Engineer: The target is dUTP diphosphatase, with this sequence: MESNKPMRYYSNDPKHDLSYGSEGAAGIDLPYYDDKKHANLDNLKGIKKWFAERKFIFPFKRYKLPTGIHVEMDKGEYGEIDTRSSTSKKLWLPLCRTIDEDFRGNIHVVFMSFYPFPRIIKARECRFQMVVKPYNKKSFAKVSSKEQLSNTNRGENGFGSTDNKGDKQIG

The starting design is a 77-residue minibinder: SDSPDDREMDRIIQTALTAAWKIIQEDPQSPDSQRLLQLLRELAAAIQADDAETGEEVLAELVRLVKRVQREQRARN

Predicted structure:
Amino acid sequence: MESNKPMRYYSNDPKHDLSYGSEGAAGIDLPYYDDKKHANLDNLKGIKKWFAERKFIFPFKRYKLPTGIHVEMDKGEYGEIDTRSSTSKKLWLPLCRTIDEDFRGNIHVVFMSFYPFPRIIKARECRFQMVVKPYNKKSFAKVSSKEQLSNTNRGENGFGSTDNKGDKQIG
Amino acid sequence: SDSPDDREMDRIIQTALTAAWKIIQEDPQSPDSQRLLQLLRELAAAIQADDAETGEEVLAELVRLVKRVQREQRARN
Repeated sequence: MESNKPMRYYSNDPKHDLSYGSEGAAGIDLPYYDDKKHANLDNLKGIKKWFAERKFIFPFKRYKLPTGIHVEMDKGEYGEIDTRSSTSKKLWLPLCRTIDEDFRGNIHVVFMSFYPFPRIIKARECRFQMVVKPYNKKSFAKVSSKEQLSNTNRGENGFGSTDNKGDKQIG
Repeated sequence: SDSPDDREMDRIIQTALTAAWKIIQEDPQSPDSQRLLQLLRELAAAIQADDAETGEEVLAELVRLVKRVQREQRARN
């Protein structure tokens, strides 16, 4: 907490204040808010308001939903979008999760629905979150052969390989 | 903010959408399933267009059709 500089942000919804979901949460709750569709929402009533607030999310389709949130992240930081834990049961899989350090635009959540039935998301409802993370930006040095890379015990052994079997299988 | 009536309407509509989708997936070629799919497309279009009057009419017909199909299924048991 030594560097507790607040992150500056702008919200297209003047009523929305950013928050974490709980005291110990790492993720900033992101609302669904479309400033073109929802600008007059609070002046609507009845069935007109009901339809204006809602978007149907159909199975096996990709969605790109505006949050109306614009952030000013610090140098060396990026945003990573994920579902909130309460959203995981909806089988909405986030895509294109990285929000770059210098992005000042309207943050959108991109996801694909794998839920087998239609679901609804309401305006101002928070189903996604963004975690602000540090990152290391590396320069590159291209080598001319694999043998110039350092050796490790793992080496080229990757997913699905087993490397401890030789000692036990010989017996 | 949500009123109790809004939450009840959401529950009813979510139940109807789920039932409609199940009917379609179980027998997609039936006339009832074809009609339900058309109504879902019309509802999505009305929502996209912010056409609450059309949306309400389409939703009411979708709920009526779902209820009729469900009654017929229970009668067959």

How does it sit?

Analyst: All structures and binding outcomes here are predictions, with no measurements behind them. On binder helix 1, Met9 and Ile13 lie against target Trp50, while Asp10 hydrogen-bonds to that tryptophan and forms a salt bridge with target Arg54. Farther along, binder Leu17, Thr18 and Trp21 cover a hydrophobic patch of target Phe56, Phe58, Pro59, Phe117 and Pro118. Helices 2 and 3 add mostly nonpolar contacts, including target Phe51.

Engineer: Taking that as the baseline, what do D2Q and T18L do together?

Analyst: Binder Asp2, in a loop, pairs with target Lys122, and Thr18 rests on target Phe117. The design underperforms in silico. It has no reliable pose, so contacts cannot tell us which mutation is responsible.

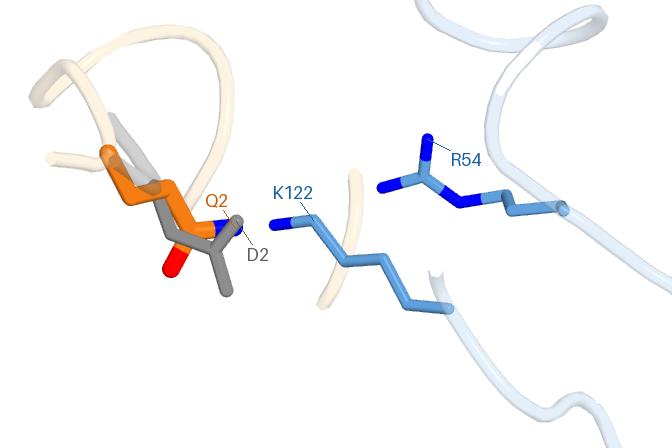
D2Q near target Arg54 and Lys122, with the old side chain gray, the new one orange and target residues blue. The close-ups each come from a single predicted structure, whose polar contacts are dashed; the text follows the consensus of the predictions, so the two can differ.

Engineer: And D2W with E56V?

Analyst: Asp2 has that salt bridge, while Glu56, on binder helix 3, grazes target Ile47 and Phe51. This design is about as likely to bind as the baseline, by the model. Trp2 hardly reaches target Lys122, Val56 settles against target Ile47, and binder Asp50 leaves target Lys37. Gains and losses may cancel.

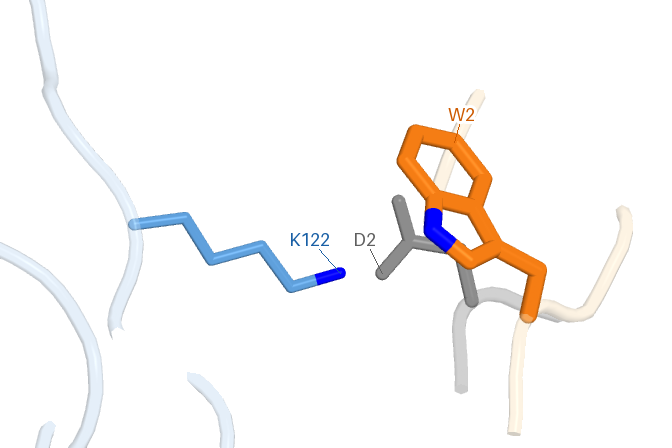
D2W beside target Lys122.

Engineer: What about L17R plus I47Y?

Analyst: Binder Leu17 touches target Phe56 and Pro118, and binder Ile47, on helix 2, touches target Phe51 and Phe56. By the model, binding becomes less likely. No dependable pose emerges. Charge or bulk may suit these nonpolar sites poorly, though the mutations are not separated.

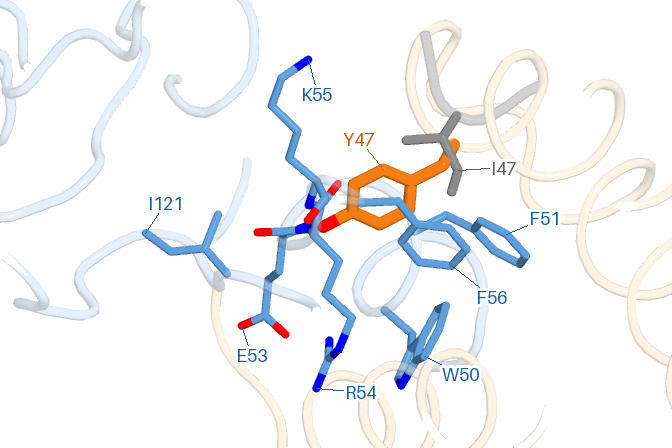
I47Y laid onto the baseline's pose, near target Trp50, Phe51 and Phe56.

Engineer: How does D10W fare alone?

Analyst: Binder Asp10 makes polar bonds to target Trp50 and Arg54. Replacing it gives a design that underperforms in silico. Its placement is uncertain, but a bulky indole has no oxygen to accept those hydrogen bonds, which may explain the loss.

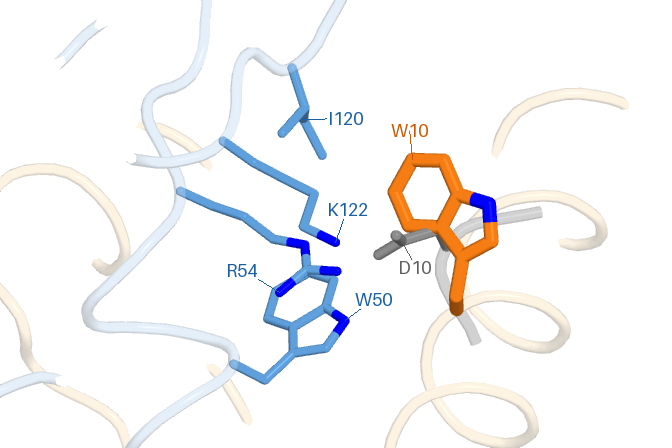
D10W with target Trp50 and Arg54.

Engineer: Suppose D2P comes with K22Q?

Analyst: Binder Asp2 pairs with target Lys122, and Lys22, on helix 1, skims target Phe117. The result is a tie in silico. Pro2 keeps only a faint touch on the lysine, while Gln22 lies against the phenylalanine. That salt bridge again looks replaceable.

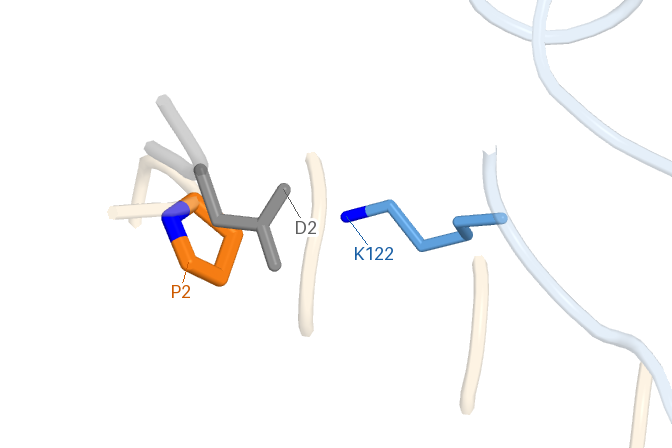
D2P beside target Lys122.

Engineer: And K22R by itself?

Analyst: Binder Lys22 has only that glancing contact with target Phe117. The modelled likelihood of binding stays about level. Arg22 rests on the ring, binder Leu17 gains target Ile120, binder Ala52 gains target Ile47, and binder Asp50 loses target Lys37. Closer contact at position 22 apparently adds little.

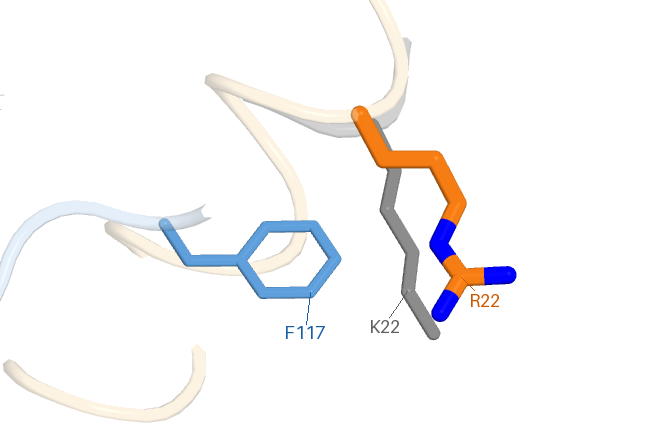
K22R next to target Phe117.

Engineer: What happens with D10M and G55Y?

Analyst: Binder Asp10 links target Trp50 and Arg54, and Gly55, on helix 3, just reaches target Phe51. The pair is less likely to bind, by the model, and its pose is unresolved. Methionine may be a poor substitute for the polar bonds, or tyrosine may not fit where there was no side chain.

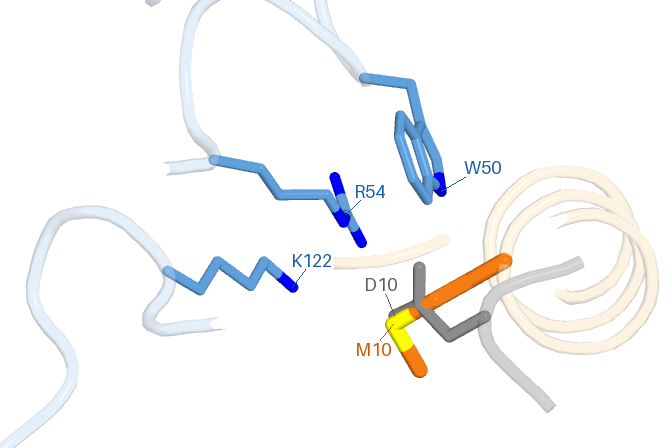
D10M near target Trp50 and Arg54.

Engineer: What about M9Q?

Analyst: Binder Met9 leans on target Ile47 and Trp50. In silico, the design roughly matches the baseline. Gln9 only brushes both, binder Leu17 trades target Pro118 for Ile120, binder Ala52 picks up target Ile47, and binder Asp50 parts from target Lys37. Small adjustments may offset the lost packing.

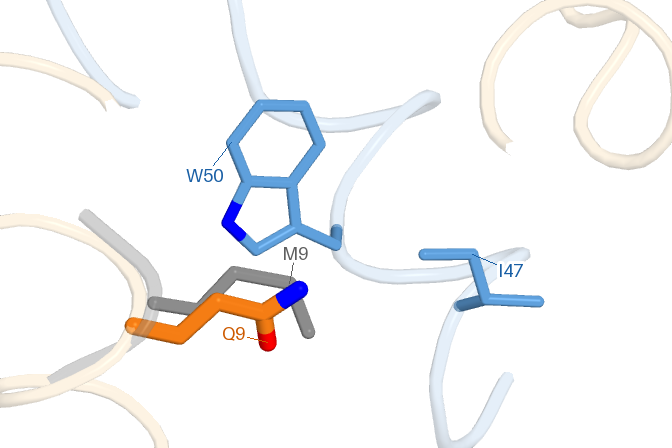
M9Q with target Ile47 and Trp50.

Engineer: How does L17Y compare?

Analyst: Binder Leu17 sits against target Phe56 and Pro118. With tyrosine there, the design underperforms in silico. There is no trustworthy pose to inspect, but as with arginine, the side chain may be too large for the site.

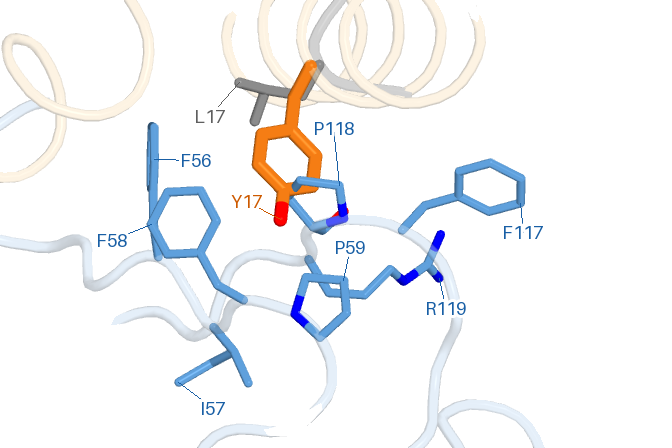
L17Y laid onto the baseline's pose, among target Phe56, Phe58, Phe117 and Pro118.

Engineer: And D10Q?

Analyst: This removes the charge that binder Asp10 offers target Arg54, next to its hydrogen bond with target Trp50. Binding is about equally likely, by the model. Gln10 lies against the tryptophan and hydrogen-bonds to the arginine, suggesting that a neutral polar partner can stand in for the salt bridge.

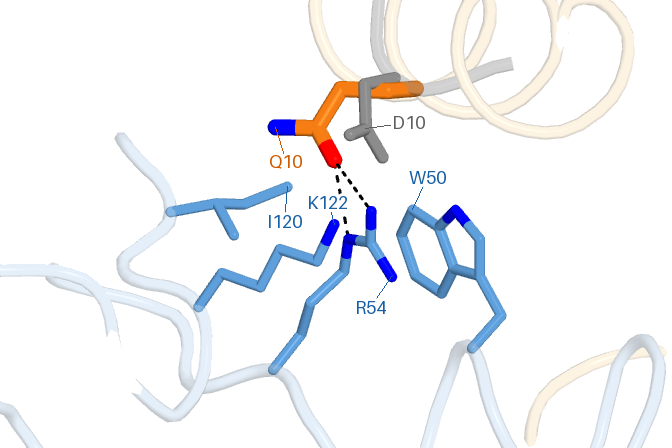
D10Q beside target Trp50 and Arg54.

Engineer: What of D6Q together with D10E?

Analyst: Asp6, on binder helix 1, grazes target Arg54, which Asp10 engages along with target Trp50. This combination underperforms in silico and cannot be placed with confidence. Glutamate keeps the charge and resembles the tolerated glutamine in length, so the cause is unclear and could lie with either mutation.

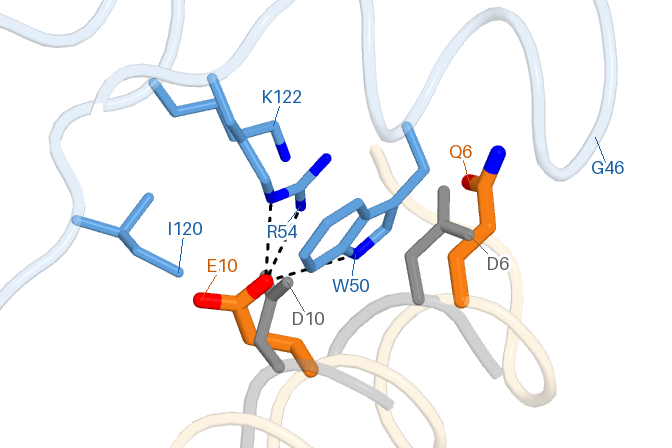
D10E and D6Q near target Trp50 and Arg54.

Engineer: What does I13V do?

Analyst: In the baseline, still the starting design, binder Ile13 contacts target Trp50. The valine design outperforms it in silico and becomes the baseline. Val13 keeps that contact, both it and binder Leu17 reach target Ile120, and binder Asp50 loses target Lys37. Removing one carbon may let helix 1 settle closer.

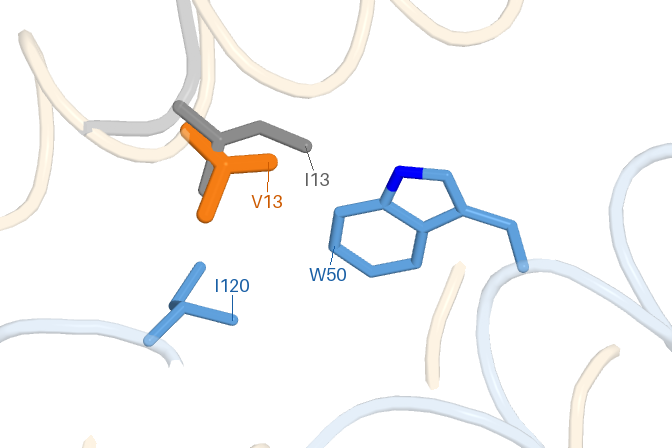
I13V with target Trp50 and Ile120.

Engineer: On top of that, how about D6A and L17S?

Analyst: Binder Asp6 now sits near the like charge of target Glu53, and Leu17 touches target Phe56, Pro118 and Ile120. The design is far more likely to bind, by the model, and both mutations carry forward. Ala6 skims target Trp50 and Arg54, while Ser17 retains target Phe56 and Pro118. On helix 2, binder Ala44 gains target Phe56 and binder Ile47 gains target Trp50 and Arg54, though Leu43 leaves target Phe51. Less repulsion and less bulk may allow a closer fit, but neither mutation can be credited alone.

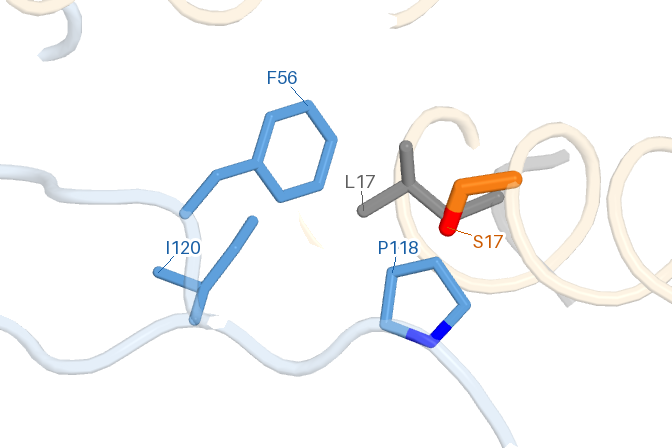
L17S among target Phe56, Pro118 and Ile120.

Engineer: And adding D50G?

Analyst: In this baseline, binder Asp50, in the loop between helices 2 and 3, forms a salt bridge with target Lys37 and touches target Ala52. The design outperforms in silico, so the mutation is kept. Gly50 only brushes target Lys37, Phe51 and Ala52, but binder Gln48 gains a backbone hydrogen bond to that lysine. Binder Val13 and Leu43 lose contact with target Phe56. Glycine's flexibility may help the nearby backbone take over from the acid.

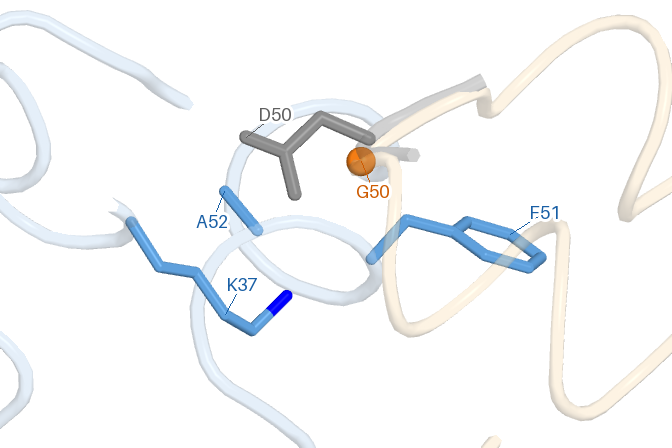
D50G near target Lys37, Phe51 and Ala52.

Engineer: What about A44M with G55D?

Analyst: Ala44, on binder helix 2, nestles against target Phe56 and Phe58, and binder Gly55 lightly touches target Phe51. The design underperforms in silico by a wide margin, and the baseline stands. No reliable pose shows why. Methionine may crowd the rings, or aspartate may put a charge against a nonpolar surface.

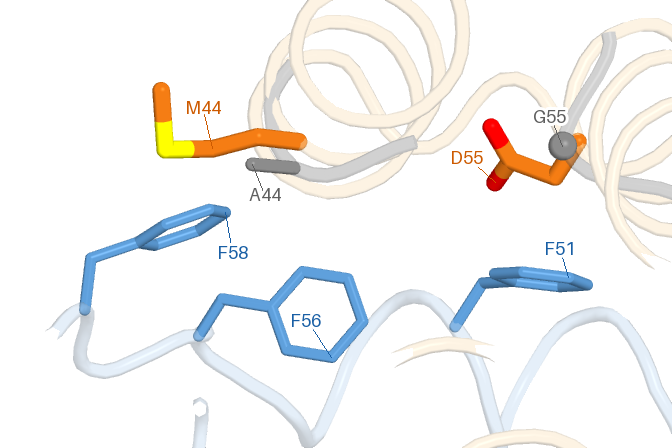
A44M and G55D with target Phe51, Phe56 and Phe58.

Engineer: Which design ranks highest overall?

Analyst: The one carrying D6A, I13V, L17S and D50G, which far outperforms the start in silico and has a confidently predicted interface: SDSPDAREMDRIVQTASTAAWKIIQEDPQSPDSQRLLQLLRELAAAIQAGDAETGEEVLAELVRLVKRVQREQRARN

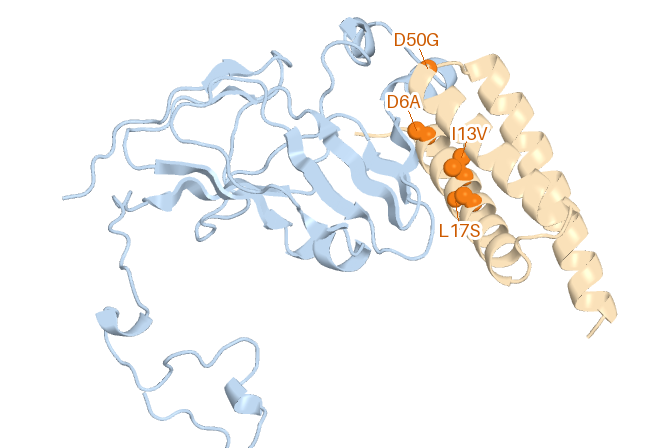
The whole final complex, with the target pale blue, the binder pale orange and side chains that differ from the start as orange spheres.

Engineer: So what does this target want from a binder?

Analyst: The predictions favor compact side chains against its aromatic surface: binder Val13 on target Trp50 and Ile120, Ser17 on target Phe56 and Pro118, and Ala44 on target Phe56 and Phe58. Broader contact comes from binder Ile47, around target Phe51, and binder Trp21, which spans target Phe58, Pro59, Phe117 and Pro118 and hydrogen-bonds to the backbone of target Pro116. Trp21 is never varied, so its importance is inferred from contacts.

They also favor aspartate or glutamine at binder position 10 to engage target Arg54, glycine at loop position 50 and, at least alongside Ser17, a small neutral residue at position 6. Binder positions 2, 9 and 22 look more tolerant. They argue against large residues at 17 and hydrophobic ones at 10. Enlarging binder positions 18, 44, 47 or 55 also looks risky, though that evidence comes only from paired mutations.